Designing a minibinder against a bacterial PPC domain-containing protein

The target is a PPC domain-containing protein from Bacteria, and the binder is an 86-residue minibinder.

Target sequence: MKYIKQEECYLIRLYKDEDLFSALEEFAVAEELSAGMLKGIGALKEVELGFYHLETKTYDRKEFNGDFELLSLDGNLSYLDGRPFFHIHTVLGDEDFSCKGGHLFRAKVAVTTEIYFFPITQRIERKMDEEIGLNLLSLPEAFSRCGIKG

Starting binder, the first reference: GRAEQERKNREFLVFALSVAERNAQKGGDIPKMVGHLEFLYERFIEVNPGANTPEFAERFKSYMAEVRAARGDAAKIRALVDRAAQ

Co-folded model of the target and the binder:
């Protein structure tokens, strides 16, 4: 086994009853973050999940008022109209060990939430994609090395 | 157009003031947070050229002055959030 140690990320602990998005948004502002990815585990409550229907360009949204094991929190930070935007998908475990997941709109911390955040120094914006109907990542052309145009 | 830019400006102010309110609730350093919000403002006008006006700059500056004057009183900052949302 081989490994390296690096201090190129944040380890964040969120406390019981904190609003997940409000806490992350304050973190992004306070650290003047440009972009990045996050992964987390813990427990959530007061959760709102979504499923996007492309044909209607609408979300089905559903609120879940119980406590859940946070089995997977995966997301990224970018900017929408100059504001930090956390795009997060999640998998939750129920008390009967069944799972549910989707796009995360809202949550509070039920017990604790533990998040690694890996910053990227480049500012990344989102823009409305009229064909899809969502604000999608708008990446620079500089990464198109093969002459392929998108 | 103009109406959409005014909505974005209002939403930005509400967001910025809400961050300040949360910071105050946690006993945070309000002058330092205002500095971070000023940095965010500069980024906002870079991607929203329609927001780069003397009128919006003065509005933002006035709200940040009121945040400083609240001296960490989160309820006073909450009142600013509510006013900006109107």

Every structure and every outcome described here is a model's computed view of the interface, not a laboratory measurement.

1. The first design carries H36M, on binder helix 2. For the H36M variant, the interface with the target is predicted to bind far worse. In the reference, H36 lies against target residues V29, A30 and E32, and its side chain hydrogen-bonds to E32 and to the backbone of A30. M36 still touches V29 and E32, but both hydrogen bonds are gone. The likely reason is that methionine's side chain cannot replace that polar pairing. The reference stays as it was.

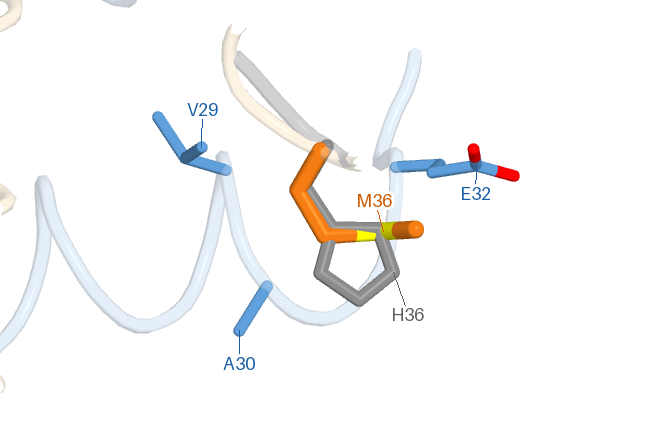
Close-up of H36M, with target residues V29, A30 and E32; the old side chain is gray, the new one orange and the target blue. Each close-up shows one of several predicted models, with close polar atoms joined by dashes; the description keeps to bonds found in a majority of the models.

2. The next design combines K8F, F12Y and R22Q, all on helix 1. When the three are introduced into the reference, predicted binding to the target is severely weakened, and the binder settles in a different pose. Before, K8 forms a salt bridge with target D81, F12 lies on R83, and R22 pairs with the acidic residues E18 and E26. Afterwards F8 has no steady partner, Y12 only grazes E26, and Q22 hydrogen-bonds to the backbone of A30. Two positive charges that faced acidic residues are lost, which plausibly contributes, though the mutations cannot be judged separately. The reference is unchanged.

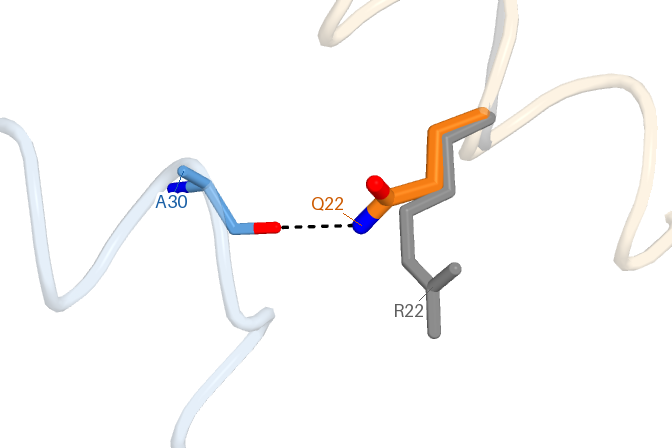
Close-up of R22Q, with the old binder laid onto the new pose and target residue A30 drawn.

3. Here F12W and K26D on helix 1 are joined by L40I on helix 2. The affinity conferred by F12W, K26D and L40I is predicted to trail that of the reference by a wide margin. W12 trades the contact with R83 for a hydrogen bond to the backbone of G82. D26 places a negative charge near target E18 and E26, where K26 had no steady contact. I40 loses L40's hold on P84, and the salt bridges from K8 to D81 and from E11 to R83 disappear. Repulsion at D26 probably hurts, but its share cannot be separated from the rest. The reference is kept.

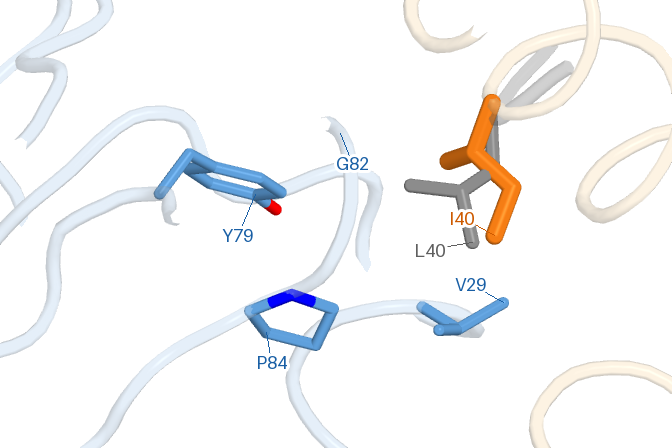
Close-up of L40I, with target residues V29, Y79, G82 and P84.

4. This design returns to helix 2 with H36L alone. For the H36L variant, the interface with the target is predicted to bind worse. L36 covers the same three residues as H36 did, V29, A30 and E32, but makes neither hydrogen bond. Around it, M33 gains contact with V29, while L37 loses V29, F39 loses E32 and N48 loses its hydrogen bond to the backbone of D81. Since the greasy contact survives, the missing polar contacts are the likelier cause. The reference does not change.

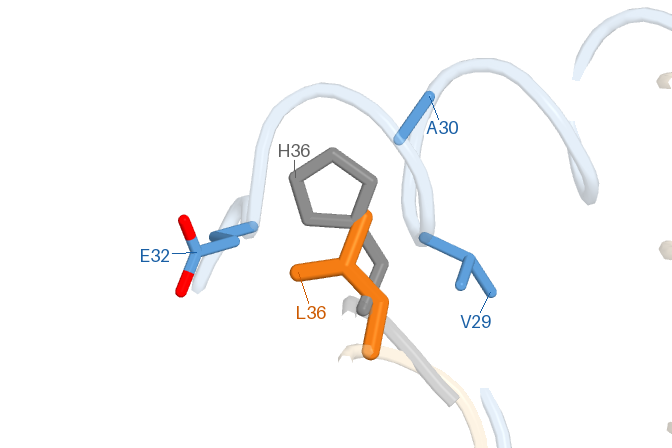
Close-up of H36L, with target residues V29, A30 and E32.

5. K26R on helix 1 is combined with F39W and R43K on helix 2. When they are introduced into the reference, predicted binding to the target is improved. K26 had no steady contact, whereas R26 lies against target E26 and forms a salt bridge with it. W39 keeps F39's place on E32, and K43 stays where R43 was, against R123 despite the like charge. The new salt bridge is the clearest gain and may explain much of the result, but the three mutations were not tested apart. This design becomes the reference.

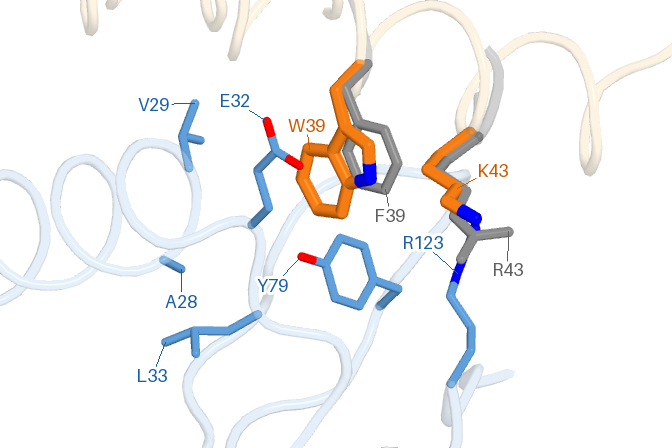
Close-up of R43K and F39W, with target residues A28, V29, E32, L33, Y79 and R123.

6. F44L, near the end of helix 2, is the only mutation here. The affinity conferred by F44L is predicted to exceed that of the reference. F44 only brushes D81 and G82 in the target, while the smaller L44 sits firmly against G82. Its neighbors shift too: F12 moves from R83 to G82, L40 reaches Y79, V47 reaches E125, and K43 backs away from the like-charged R123. A smaller hydrophobic side chain seems to suit this spot better. This design is carried forward as the new reference.

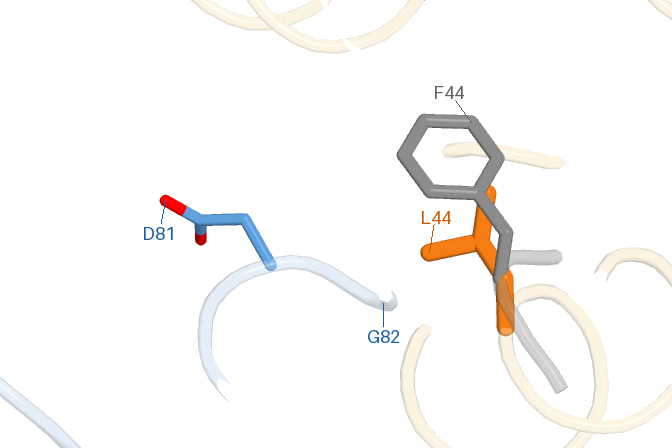
Close-up of F44L, with target residues D81 and G82.

7. L37I swaps one branched hydrophobic residue for its isomer in the middle of helix 2. For the L37I variant, the interface with the target is predicted to bind no differently. L37 rests on target V29, and I37 makes only light contact there. The weaker contact would suggest a small loss that the prediction does not show, so this position may contribute little by itself. The reference stays in place.

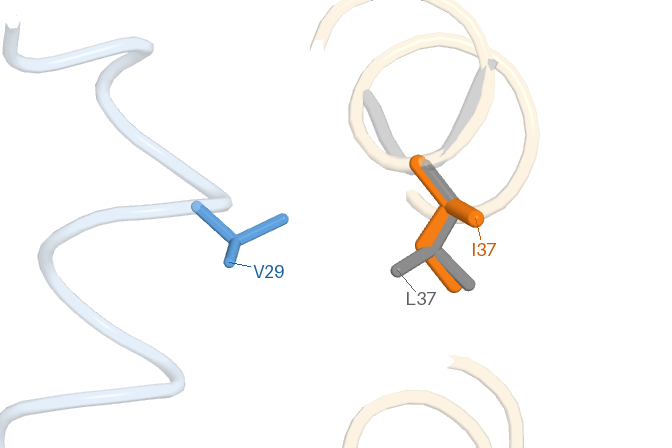
Close-up of L37I, with target residue V29.

8. On helix 1, R22H changes the residue that faces the target's acidic patch. When R22H is introduced into the reference, predicted binding to the target is severely weakened, and the pose changes. R22 forms salt bridges with E18 and E26 and lies along S22, A23 and E26, whereas H22 finds no steady partner. Histidine is shorter than arginine and mostly uncharged at neutral pH, so it probably cannot hold the two acids. The reference is retained.

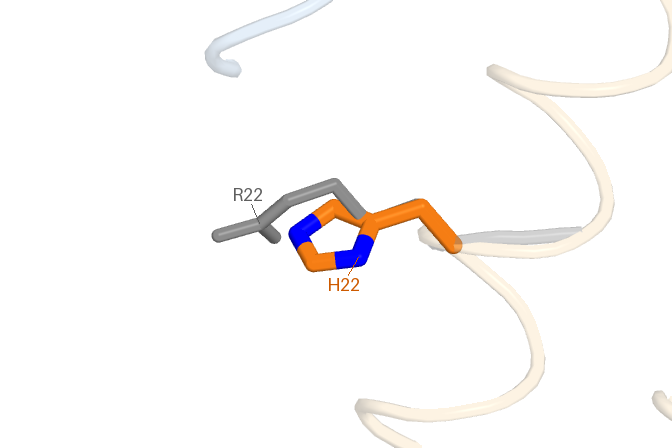
Close-up of R22H, with the old binder laid onto the new pose and no target residue close enough to be drawn.

9. N23K on helix 1 comes with L40M and K43Y on helix 2. The affinity conferred by the three mutations is predicted to fall far short of the reference. K23 replaces N23's hydrogen bond to target E26 with a salt bridge, and Y43 spreads over Y79, G82, R123 and E125, where K43 barely met R123. M40, however, only skims V29, G82 and P84, while L40 sat firmly on Y79 and P84. That loss may matter, but the gains elsewhere leave the size of the drop largely unexplained. The reference holds.

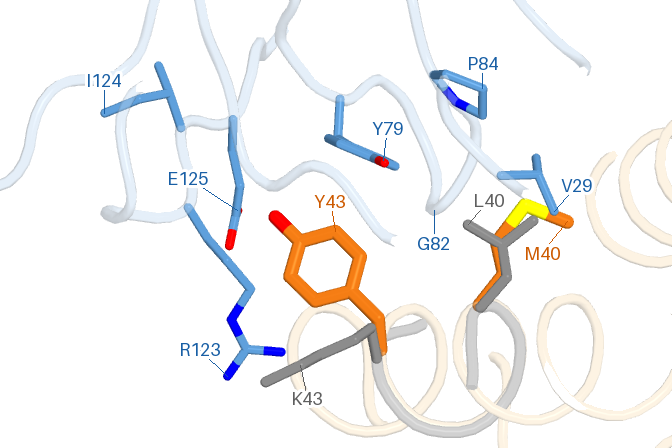
Close-up of K43Y and L40M, with target residues V29, Y79, G82, P84, R123, I124 and E125.

10. E11V removes a negative charge from helix 1. For the E11V variant, the interface with the target is predicted to bind about as well as the reference. E11 only grazes target R83, and V11 rests against it more fully. With no salt bridge in place to lose, the swap of charge for hydrophobic contact appears to cost little. The reference is not replaced.

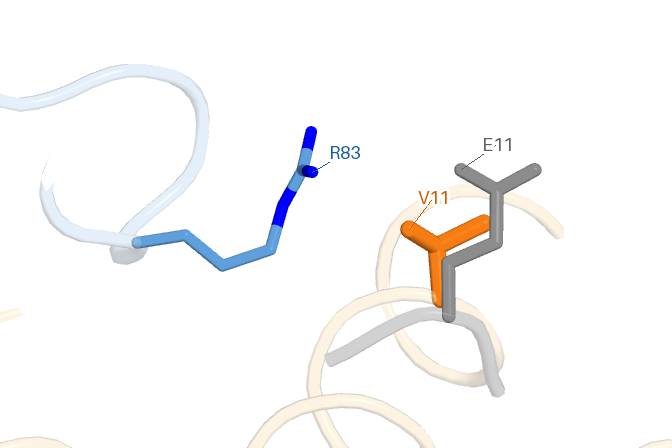
Close-up of E11V, with target residue R83.

11. H36L and W39F on helix 2 are paired with K76A on helix 4. When these are introduced into the reference, predicted binding to the target is severely weakened. L36 keeps A30 and E32 but loses V29 and both of H36's hydrogen bonds. F39 only skims E32, where W39 lay firmly. Position 76 has no steady target contact before or after. The lost hydrogen bonds are a likely contributor, with the smaller aromatic ring at 39 a possible one. The reference remains.

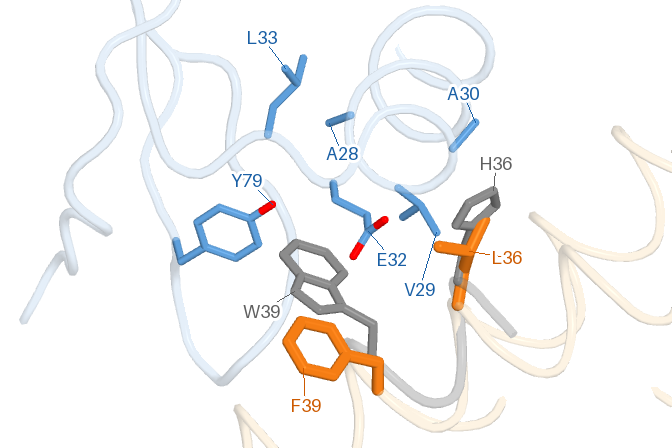
Close-up of H36L and W39F, with target residues A28, V29, A30, E32, L33 and Y79.

12. F15Y adds a single hydroxyl group in the middle of helix 1. The affinity conferred by F15Y is predicted to trail that of the reference. F15 nestles among target residues E25, V29, R83 and P84. Y15 gains a hydrogen bond to E25 but loses V29. Nearby, V19 lets go of E26 and V29, and R22 loses its salt bridge with E18, while W39 gains L33. The polar group probably fits poorly in a largely hydrophobic contact. The reference is unaltered.

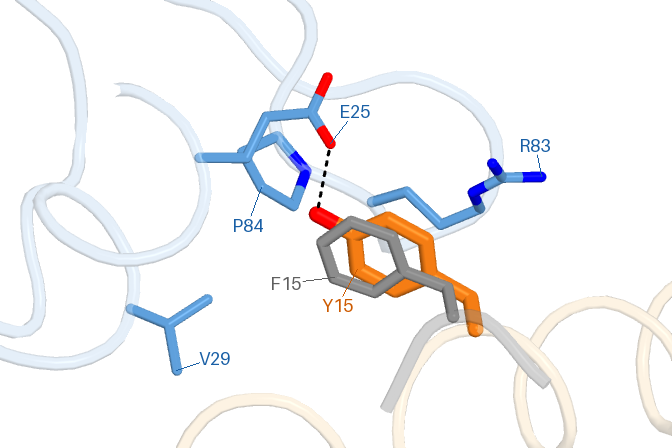
Close-up of F15Y, with target residues E25, V29, R83 and P84.

13. H36I puts a beta-branched hydrophobic residue at position 36. For the H36I variant, the interface with the target is predicted to bind far worse. I36 still touches V29, A30 and E32, yet both hydrogen bonds vanish. L37 loses V29, W39 loses E32 and V47 loses E125, while F12 gains R83. As with the other hydrophobic residues tried here, contact without polar pairing seems insufficient. The reference stands.

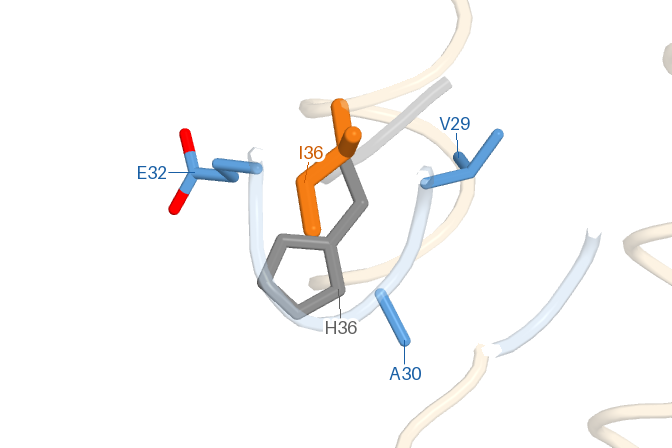
Close-up of H36I, with target residues V29, A30 and E32.

14. K43F replaces a lysine on helix 2 with an aromatic residue. When K43F is introduced into the reference, predicted binding to the target is weakened. K43 barely touches R123, while F43 lies against Y79 and R123, and binder E46 gains a salt bridge with R123. These contacts all look favorable, so they do not explain the loss. The reference is kept as is.

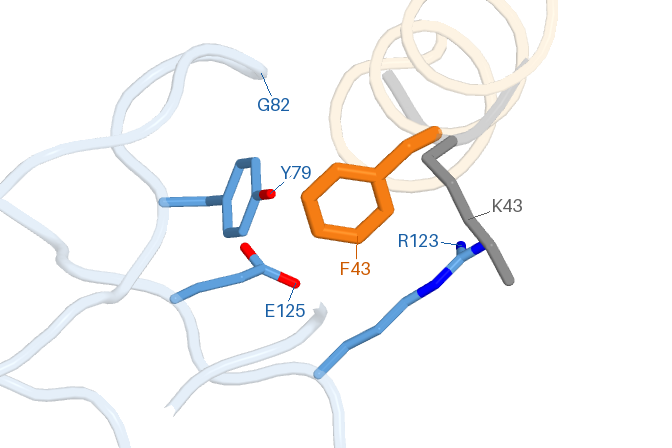
Close-up of K43F, with target residues Y79, G82, R123 and E125.

15. F15V trims the central aromatic residue of helix 1. The affinity conferred by F15V is predicted to be far below that of the reference, and the binder takes up a different pose. F15's contacts with E25, V29, R83 and P84 are all gone, and V15 has no steady partner. Valine is probably too small to fill the space the phenylalanine ring occupied. The reference carries on.

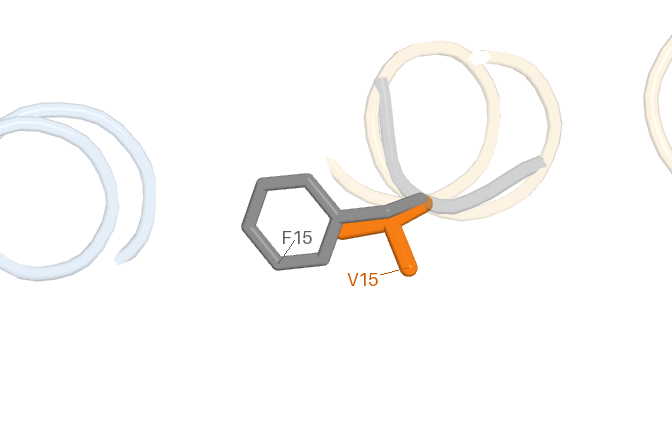
Close-up of F15V, with the old binder laid onto the new pose and no target residue close enough to be drawn.

16. H36L is tried again, now alone in the current reference. For this H36L variant, the interface with the target is predicted to bind far worse, a larger drop than in the starting binder. L36 touches A30 and E32 but not V29, and the two hydrogen bonds are missing. L37 loses V29, W39 loses E32 and L40 loses Y79. The polar role of H36 again looks like the main loss. The reference is not changed.

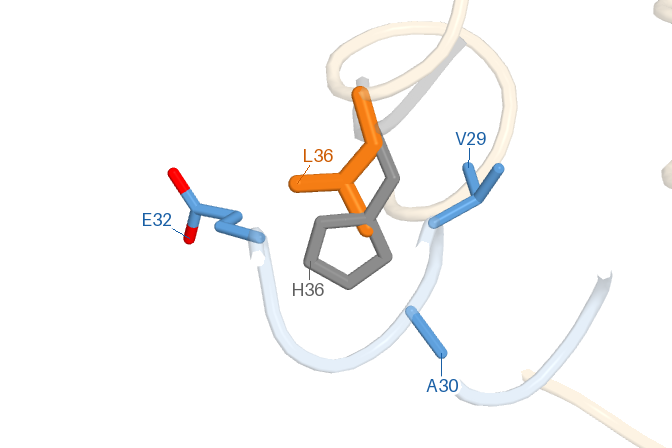
Close-up of H36L in the current reference, with target residues V29, A30 and E32.

17. R26K on helix 1 is combined with W39V and V47R on helix 2. When they are introduced into the reference, predicted binding to the target is severely weakened, and the pose is different. K26 loses the salt bridge with target E26 and only skims E32. V39 moves from E32 to R83. R47 leaves E125 for F21, S22 and E25, with a salt bridge to E25. The new charge pair evidently does not make up for the rest, but no single mutation can be blamed. The reference persists.

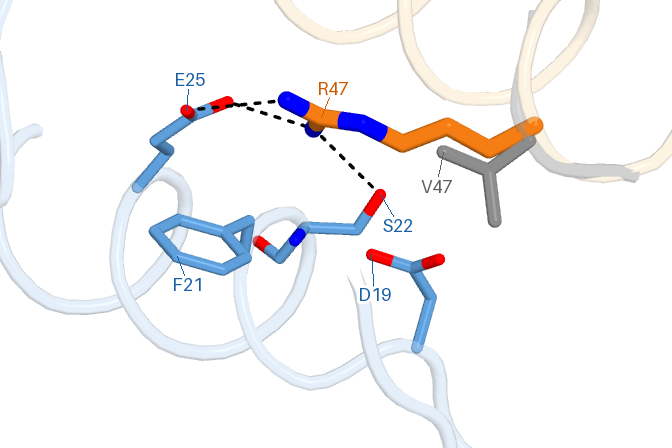
Close-up of V47R, with the old binder laid onto the new pose and target residues D19, F21, S22 and E25.

18. E11R, N23A and R26Y all fall on helix 1. The affinity conferred by the three together is predicted to trail that of the reference. R11 sets a positive charge near target R83, A23 loses N23's hydrogen bond to E26, and Y26 gives up R26's salt bridge with E26 to lie against E18. Like charges at one site and lost polar contacts at two others plausibly add up, in proportions that remain unknown. The reference is left as it was.

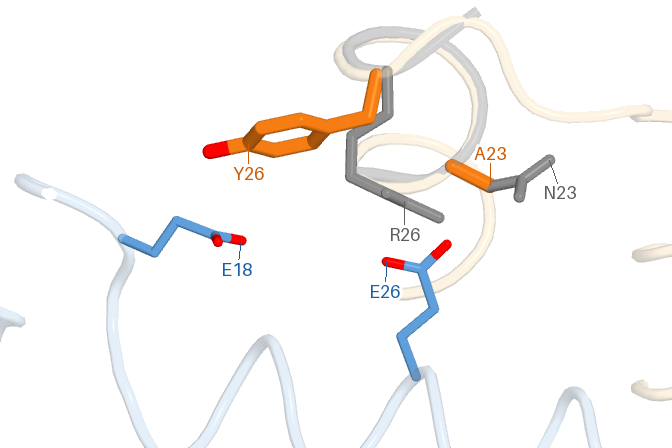
Close-up of R26Y and N23A, with target residues E18 and E26.

The best design overall is the one that carries K26R, F39W, R43K and F44L, and it is predicted to bind far better than the starting binder.

Final binder sequence: GRAEQERKNREFLVFALSVAERNAQRGGDIPKMVGHLEWLYEKLIEVNPGANTPEFAERFKSYMAEVRAARGDAAKIRALVDRAAQ

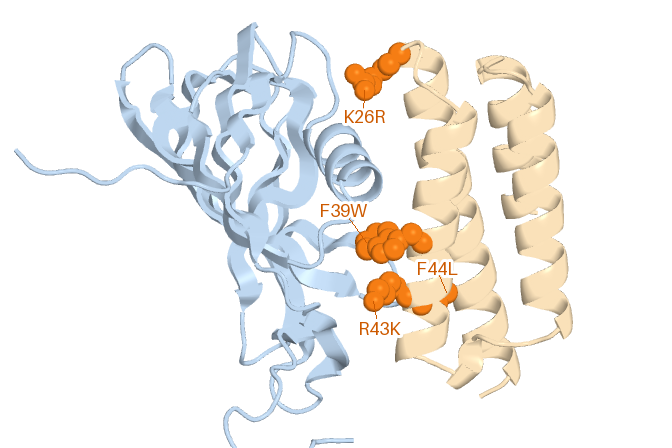
The whole final complex, with the target pale blue, the binder pale orange and the side chains that differ from the start shown as orange spheres.

What this target wants from a binder, as far as the predictions show, is two helices with distinct jobs. Helix 1 needs positive charge facing the target's acidic E18 and E26. Arginine at 22 is favored over histidine, and glutamine also fared badly, though in a combination. Arginine at 26 looks helpful, but it was never tested alone. At the center of that helix, F15 should stay phenylalanine: tyrosine is predicted to be worse and valine much worse.

On helix 2, position 36 calls for a side chain that can hydrogen-bond to E32 and the backbone of A30. Histidine does this, and methionine, leucine and isoleucine all lose predicted affinity. Position 44 favors leucine over phenylalanine against G82. Tryptophan at 39 and leucine at 40 sit well in the best design, but their alternatives were tried only in combinations. Positions 11 and 37 seem more forgiving, since E11V and L37I change little.

The predictions favor avoiding negative charge near E18 and E26, purely hydrophobic side chains at 36, and phenylalanine at 43. They also caution against counting contacts as proof: several designs gain a salt bridge or a broader contact and are still predicted to bind worse.